User: The target is the Bacillales spore protease YyaC: MVALDKLTGGVKFGRFTKNEELAKAITKYIKQDLNDVVFFCVGTDRSTGDSYAPFVGMKLKELGYTNVIGCIHDPAHAVNLDEKIAEIPEGKTVIAIDACLGLHQSVGTISLNKGSLSPGAGVGKDLTKVGDFNIQGVVNVSGFMEFFVLQNTRLSLVMNMVNETVTAIQAAFPLVDKKSEFETYMMSV

The starting nanobody is: QVQLQESGGGLVQPGGSLRLSCAASGFTDSIFLMSWVRQAPGEGREWVSSIKVLSDNTYYDDSVKGRFTIARDNVKNTLYLLMDSLKSDDTAVYYCTTQAFSRDTNPVKTVWGQGTQVTVSS

Folding the sequences together gives this model.
């Protein structure tokens, strides 16, 4: 389930390839602390292109983030999207994360935007919008045969984008409020 | 290569004050988080306080909130912990630690100092 880069709602705050610049943008534009946010990762492992956000969700959970919905083993997708949205705790700011399709020159970039994410728009679906902010990874080109394009998206590209996104989130939302999780992370190095 | 050196520990009576310092040297431009962590004898490590470099937002464990103040001087690359109203329960080795961006297989690099002893007793 993949968004379309040109149909992302709201204001684009920037487009990045590196975790440090993405982290600076997140810190500049999203003022909420970690305790006030939920990361909502949309996608499945049924194609490499659609797996970008589920891998972000899985890696964040492995690092000790607890306000994460959607990962490889428990995905948020078209069939269960409304159920997963209902899991969002009351009063939280939602940062939606999804793969998108875009222009050839944008492939491999990660954008930060204000507003909701339109899941499935990149493959012609019109599903429930989600998020107060969104992070989109452009995993391939939009246009013709989008389902085939998603299946043929390079896993190495997706994993590089996942690592840049996760590291940016670690810098923008460090695990300072979770004693046992923070100690475990600090000792793993 | 970030290197950290703590100082300012010592013996103090209950109710007293101390200021801990942590001098950071090396490649400090990539640091995004600076923290104090303490360890009492026979106990695990306990997070005390952190400061987010990108925003200067500060965070405290409930046990020290209102008594301890974390601060940094980015010109000197020095982290401070101002400790007031010290209690015997504050007795521990206090470590400075940093997290920084990295380009290797571990994209976040964590560095620890050697620690400085704080003892609160009459």
């Amino acid at each position: 389930m993949v968004a379309l880069d040109k149909l992302t709602g709201g204001v684009k705050f920037g487009r990045f390839t590196k975790n440090e610049e993405l982290a600076k943008a997140i810190t500049k534009y999203i003022k909420q602390d970690l305790n006030d946010v939920v990361f909502f990762c949309v996608g499945t492992d049924r194609s490499t292109g659609d797996s970008y956000a589920p891998f972000v969700g899985m890696k964040l959970k492995e690092l000790g983030y607890t306000n994460v919905i959607g990962c490889i083993h428990d995905p948020a997708h078209a069939v269960n999207l409304d159920e997963k949205i209902a899991e969002i705790p009351e009063g939280k700011t939602v940062i939606a994360i999804d793969a998108c399709l875009g222009l050839h020159q944008s492939v491999g970039t990660i954008s930060l935007n204000k507003g909701s994410l339109s899941p499935g728009a990149g493959v012609g679906k019109d599903l429930t919008k989600v998020g107060d902010f969104n992070i989109q990874g452009v995993v391939n080109v939009s246009g013709f045969m989008e389902f085939f394009v998603l299946q043929n998206t390079r896993l190495s590209l997706v994993m590089n984008m996942v690592n840049e996104t996760v590291t940016a989130i670690q810098a923008a939302f460090p695990l300072v409020d979770k004693k046992s999780e923070f100690e475990t992370y600090m000792m793993s190095v | 290569q970030v290197q950290l050196q703590e100082s300012g520990g010592g013996l103090v009576q209950p109710g007293g004050s101390l200021r801990l310092s942590c001098a950071a040297s090396g490649f400090t431009d990539s640091i995004f988080l600076m923290s104090w962590v303490r360890q009492a004898p026979g106990e695990g490590r306990e997070w005390v306080s952190s400061i987010k470099v990108l925003s200067d937002n500060t965070y405290y464990d409930d046990s020290v909130k209102g008594r301890f103040t974390i601060a940094r001087d980015n010109v000197k690359n020095t982290l401070y912990l101002l400790m007031d109203s010290l209690k015997s329960d504050d007795t521990a080795v206090y470590y400075c630690t940093t997290q920084a961006f990295s380009r290797d297989t571990n994209p976040v690099k964590t560095v620890w100092g050697q620690g400085t002893q704080v003892t609160v007793s009459s």

Where do they meet?

Advisor: The binder's loops cover a helical surface that includes target Ala23, Thr27, Thr167 and Ala171. Loops and framework also meet the target stretch running onward from Pro174. Numbering is sequential along each chain, not an antibody scheme. All structures and effects here come from comparing computed models, not from measurement.

User: Should Phe32Met with Ser50Asp be considered a gain-of-binding variant?

Advisor: No, it is predicted to lose binding heavily. In the parent sequence, CDR1 Phe32 rests on target Ala171, and CDR2 Ser50 on target Val176. The variant cannot be placed reliably, though a charge beside valine is a plausible cost.

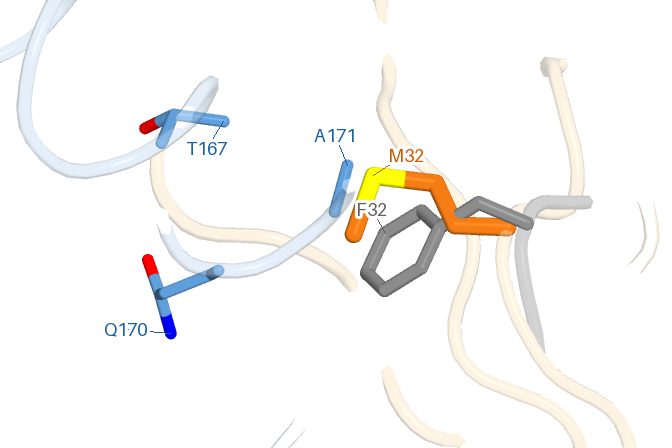
Phe32Met overlaid on the parent pose near target Thr167, Gln170 and Ala171, with the old side chain gray, the new orange and target residues blue. Only one of the repeated predictions is pictured each time, with dashes for its possible hydrogen bonds; the discussion ignores those that don't recur across predictions.

User: Does Pro107Ala with Thr110Glu reduce the binder's hold?

Advisor: No, the predicted hold becomes much firmer, and this becomes the parent sequence. In CDR3, position 107 gives up contact with target Thr167, while 110 trades packing on target Val189 for a salt bridge to Lys178. The binder shifts, bringing its Phe32 against target Gln170 and Pro174, and its Leu54 against Ala171. Either mutation could be responsible.

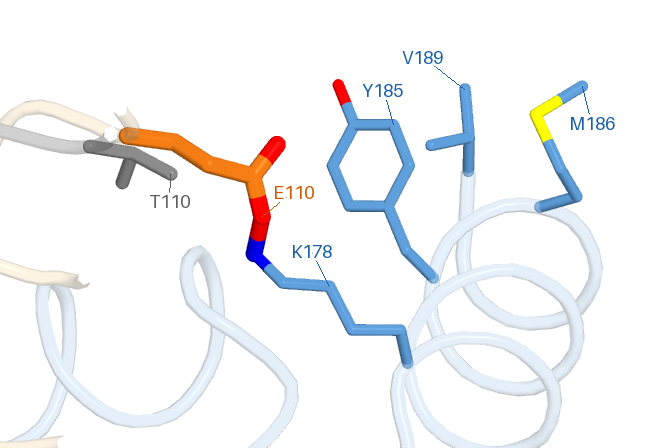
Thr110Glu with target Lys178, Tyr185, Met186 and Val189.

User: Would Leu54Phe with Asn106Tyr bind more weakly or more strongly?

Advisor: Much more weakly, as modelled. In CDR2, Leu54 covers target Ala23, Thr27 and Ala171; phenylalanine exchanges Ala171 for Lys24. In CDR3, Tyr106 replaces hydrogen bonds to target Asn163 with bonds to Glu164 and Thr167. The pose moves, perhaps to fit the larger rings, and binder Arg103 loses its salt bridge to target Glu20.

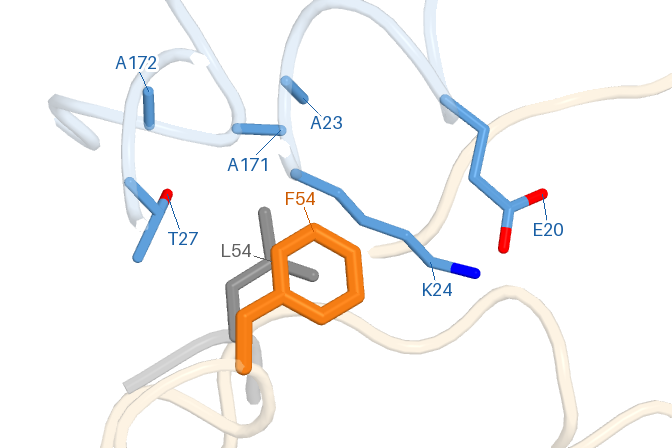
Leu54Phe with target Ala23, Lys24, Thr27 and Ala171.

User: How does binding shift, if at all, with Gln99Asp and Phe101His?

Advisor: Predicted binding shifts sharply downward, with no dependable pose. In the parent's CDR3, Gln99 grazes target Leu175, Lys178 and Glu181, while Phe101 lies against Asn19 and Thr167. Aspartate might repel Glu181, and the more polar histidine might pack less well.

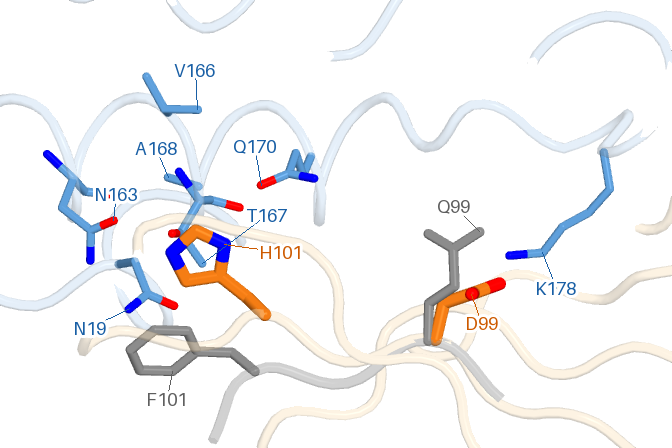
Gln99Asp and Phe101His overlaid on the parent pose near target Asn19, Thr167 and Lys178.

User: Is Lys52Phe with Phe101Tyr a gain-of-binding variant?

Advisor: No, a large loss is predicted, and the pose is uncertain. CDR2 Lys52 lies along target Pro174 and donates a hydrogen bond to the Ala172 backbone, which a phenylalanine side chain cannot do. Tyrosine adds a hydroxyl at 101 that may be hard to accommodate.

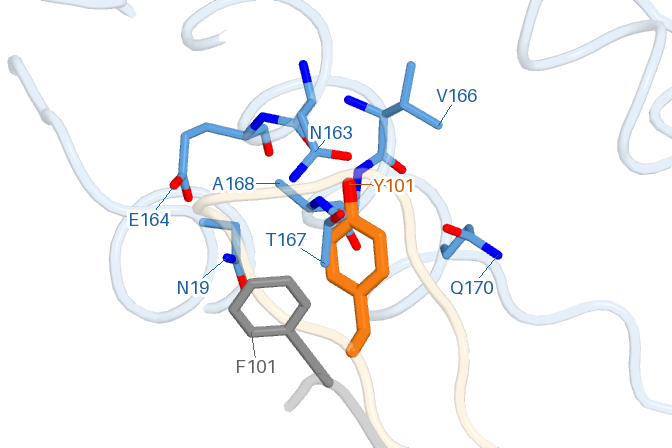
Phe101Tyr overlaid on the parent pose near target Asn19 and Thr167.

User: Does Phe32Tyr with Ser50Asp loosen the hold?

Advisor: Yes, the computed hold is greatly reduced, and no reliable arrangement emerges. Binder Phe32 nestles against target Gln170, Ala171 and Pro174, where a hydroxyl may not fit. Ser50 only brushes target Val176, but both Ser50Asp variants fare badly. Both also alter Phe32, so the causes remain entangled.

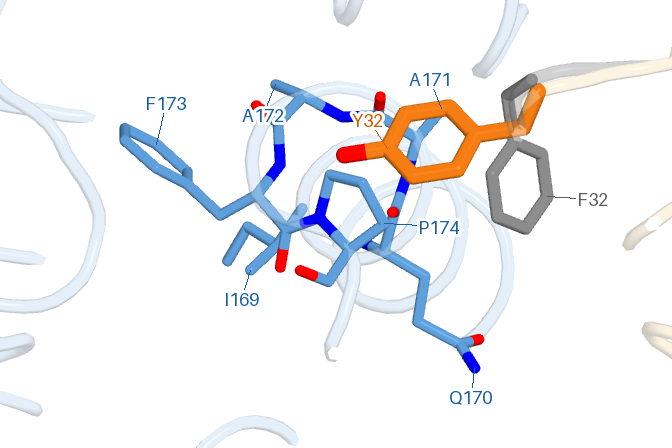
Phe32Tyr overlaid on the parent pose near target Gln170, Ala171 and Pro174.

User: Would Lys52Asn with Asn106Tyr be weaker or stronger than the parent sequence?

Advisor: Weaker, according to the prediction. In a shifted pose, Asn52 bonds to the backbone of target Ala171 instead of Ala172 and leaves Pro174. Tyr106 packs against target Asn163 and Glu164, bonding to the latter instead of the former. The replacement contacts apparently do not repay those lost.

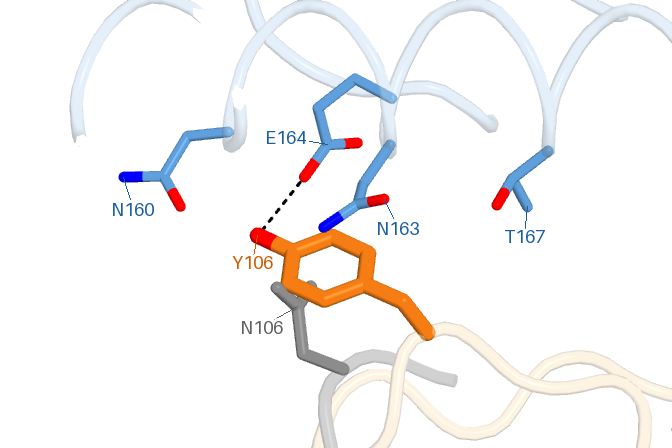
Asn106Tyr with target Asn163, Glu164 and Thr167.

User: How does binding respond to Phe101His with Arg103Lys?

Advisor: It shifts downward in the model, and the binder sits differently. CDR3 Arg103 forms salt bridges with target Glu20 and Glu164, whereas lysine finds no lasting partner. Residue 101 leaves target Asn19 and Thr167 for Asn152. Keeping the positive charge does not preserve the bridges here.

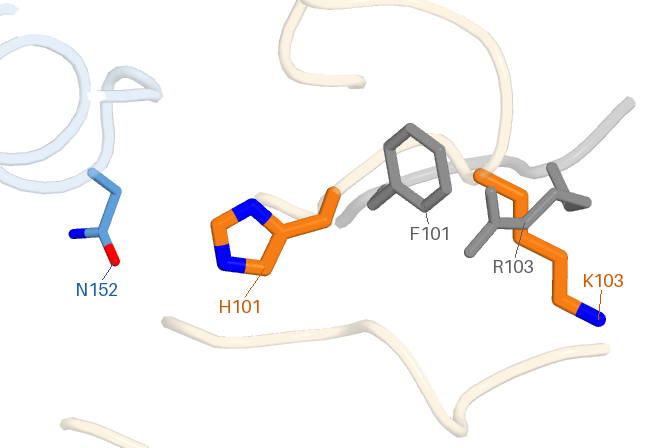
Phe101His and Arg103Lys with target Asn152, the old binder overlaid on the new pose.

User: Does Phe101Ser with Glu110Asp count as a gain of binding?

Advisor: No, predicted binding drops steeply. Ser101 only skims target Thr167 and Gln170, and Asp110 lacks the bridge to target Lys178. As the pose adjusts, binder Arg103 also loses target Glu164. Both new side chains may be too short to reach their former partners properly.

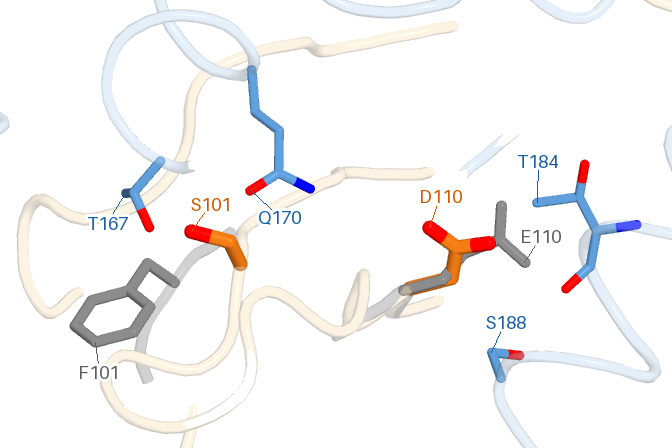
Phe101Ser and Glu110Asp with target Thr167, Gln170, Thr184 and Ser188, the old binder overlaid on the new pose.

User: Do Phe101Glu and Asn106Asp reduce the hold?

Advisor: Yes, the modelled hold is far weaker. The binder docks differently, with Glu101 bonding to target Asn152 and Asp106 pairing with target Arg154. Their former contacts with Asn19, Thr167 and Asn163 disappear. Two added acids may be unwelcome near target Glu20 and Glu164.

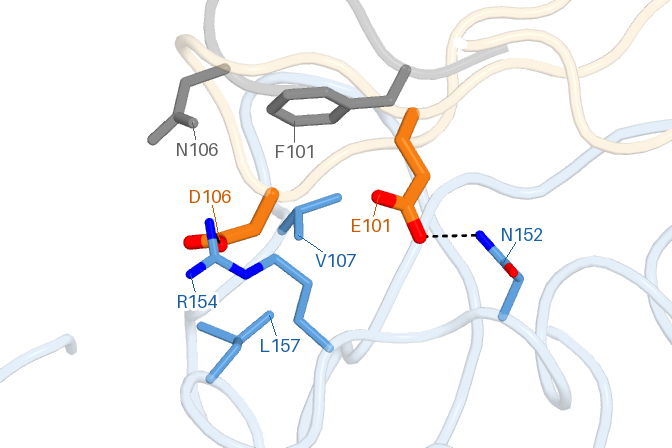
Phe101Glu and Asn106Asp with target Asn152, Arg154 and Leu157, the old binder overlaid on the new pose.

User: Would Tyr59Leu with Glu110Leu bind more weakly or more strongly?

Advisor: More strongly, the prediction says, and this becomes the parent sequence. CDR2 position 59 loses its hydrogen bond to target Asp33, and 110 its bridge to Lys178; the leucines merely brush target Val176 and Met187, respectively. However, framework Trp47 now packs against target Lys178, and binder Gln99 bonds to the Leu175 backbone. The benefit may therefore be indirect, and the salt bridge appears dispensable.

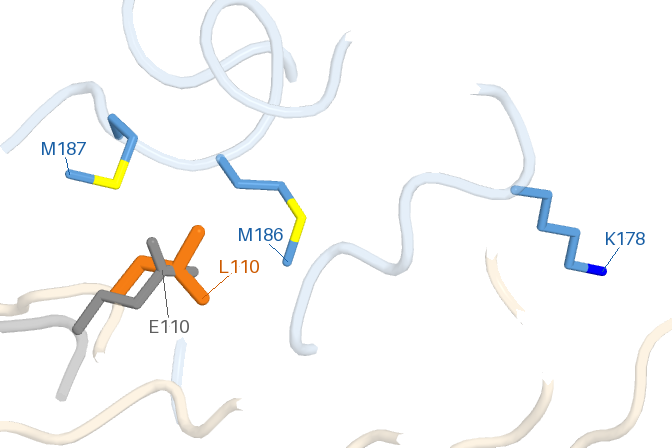
Glu110Leu with target Lys178, Met186 and Met187.

User: Which way, if any, does binding shift with Lys52Val and Leu54Ile?

Advisor: Far downward, in the prediction. Val52 still meets target Pro174, but Ile54 exchanges target Thr27 and Ala171 for Lys24. The binder moves, breaking its Gln99 bond to target Leu175 and its Arg103 bridge to Glu20. Side chains that branch close to the backbone may suit this loop poorly.

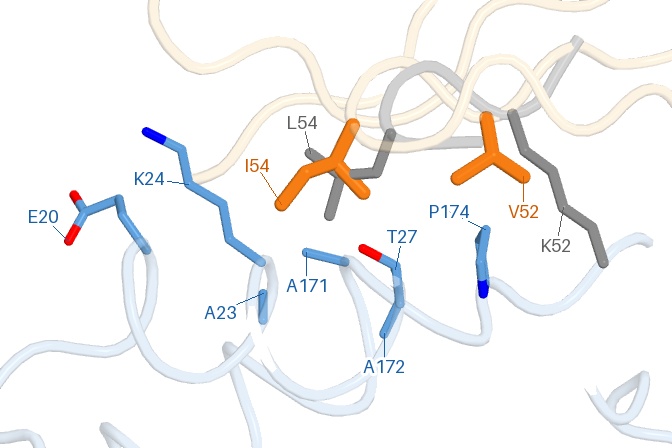
Lys52Val and Leu54Ile with target Ala23, Lys24, Thr27, Ala171 and Pro174.

User: Should Asp29Tyr with Leu54Phe be considered a gain of binding?

Advisor: No, the computed loss is large. CDR1 position 29 has no stable target contact either way. Phe54 keeps target Ala23, Thr27 and Ala171 and adds Lys24, so the contacts do not explain the result.

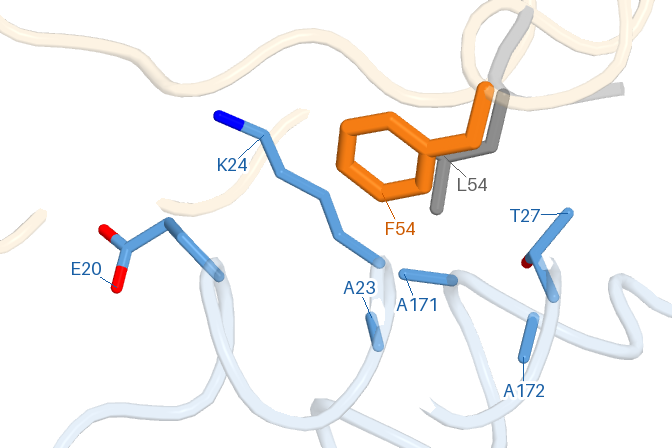
Leu54Phe beside target Ala23, Lys24, Thr27 and Ala171.

User: Does Leu54Lys with Phe101Leu weaken the hold?

Advisor: Yes, the predicted hold is much reduced, with no trustworthy pose. Lysine brings a charge to where leucine covers target Ala23, Thr27 and Ala171, and may repel nearby Lys24. Leu101 lacks the flat ring that lies against target Asn19 and Thr167.

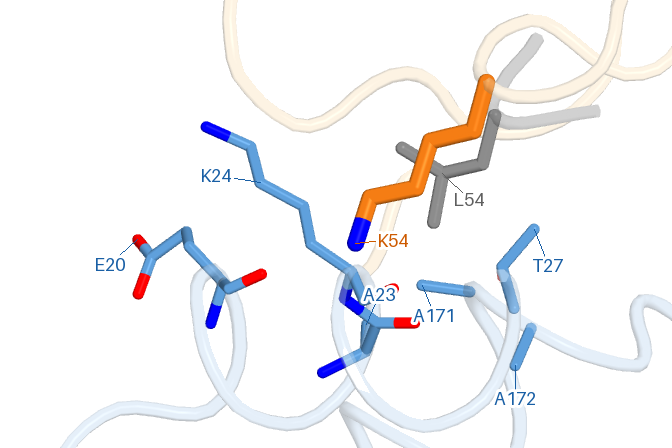
Leu54Lys overlaid on the parent pose near target Ala23, Lys24, Thr27 and Ala171.

User: Would Ser30Glu with Val108Thr bind more weakly or more strongly?

Advisor: More weakly, as modelled. Glu30 in CDR1 presses against target Glu20, which serine only grazes, so repulsion is a likely cost. Thr108 in CDR3 keeps valine's packing against target Gln170 and adds a hydrogen bond, but its separate effect is unknown.

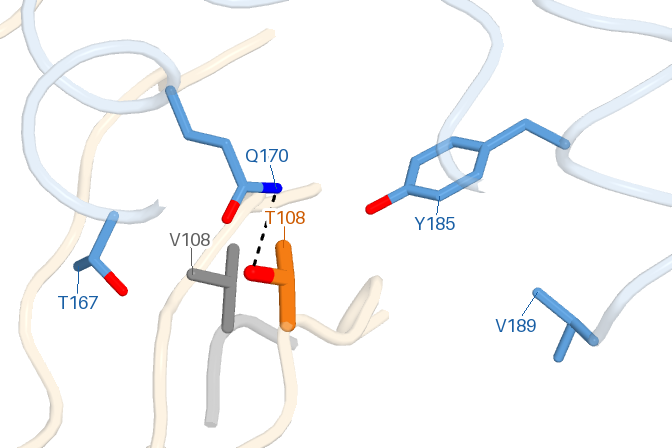
Val108Thr with target Thr167, Gln170, Tyr185 and Val189.

User: How does binding shift, if at all, with Leu54Gln and Ser55His?

Advisor: Computed binding shifts far downward. Gln54 bonds to target Thr27 but leaves Ala23 and Ala171, while His55 leans on Thr27, which serine only skims. These contacts probably cannot replace leucine's nonpolar cover of the two alanines.

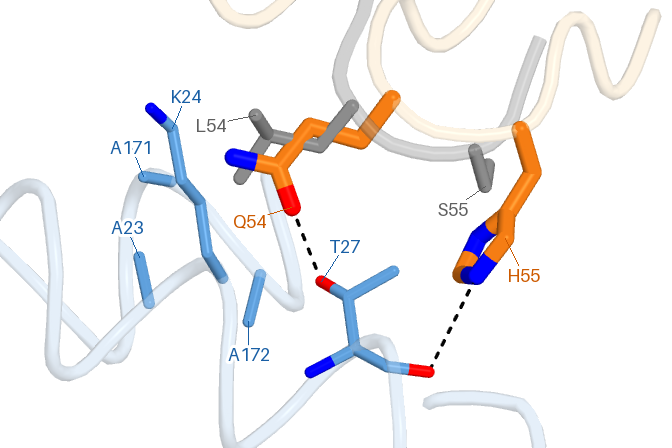
Leu54Gln and Ser55His with target Ala23, Thr27 and Ala171.

User: Which design is best overall?

Advisor: The Tyr59Leu with Glu110Leu variant, which has a confidently modelled interface and is predicted to bind far better than the start. Its net mutations are Tyr59Leu, Pro107Ala and Thr110Leu.

Its sequence is: QVQLQESGGGLVQPGGSLRLSCAASGFTDSIFLMSWVRQAPGEGREWVSSIKVLSDNTLYDDSVKGRFTIARDNVKNTLYLLMDSLKSDDTAVYYCTTQAFSRDTNAVKLVWGQGTQVTVSS

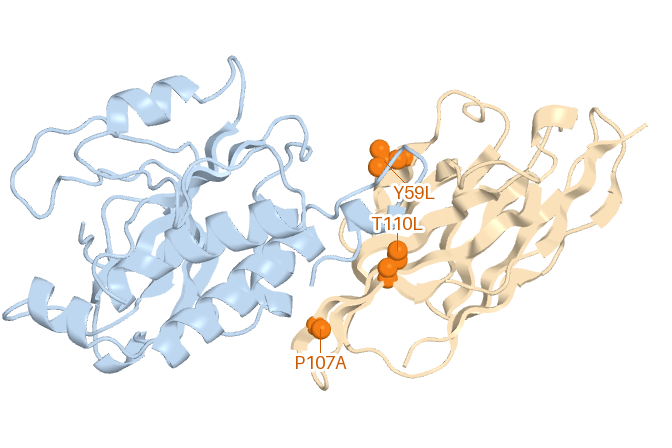
The final complex, with the target pale blue, the binder pale orange and side chains that differ from the start as orange spheres.

User: What does this target want from a binder?

Advisor: The predictions favor closely fitting nonpolar side chains on the target's helices: binder Leu54 over Ala23, Thr27 and Ala171, Phe32 over Thr167, Gln170 and Ala171, and Phe101 against Asn19 and Thr167. Alongside, binder Arg103 pairs with target Glu20 and Glu164, and binder Asn106 bonds to target Asn163. Binder Leu33, Arg45, Trp47, Lys52, Gln99 and Trp112 hold the target loop region from Pro174 to Phe182 through packing and hydrogen bonds to its backbone.

They also favor alanine at binder position 107 and leucines at 59 and 110, despite little direct contact. They disfavor replacing binder Phe32, Lys52, Leu54, Phe101 or Asn106, and adding acids at 30, 50 or 99. Since every variant pairs two mutations, each single-position preference remains an inference.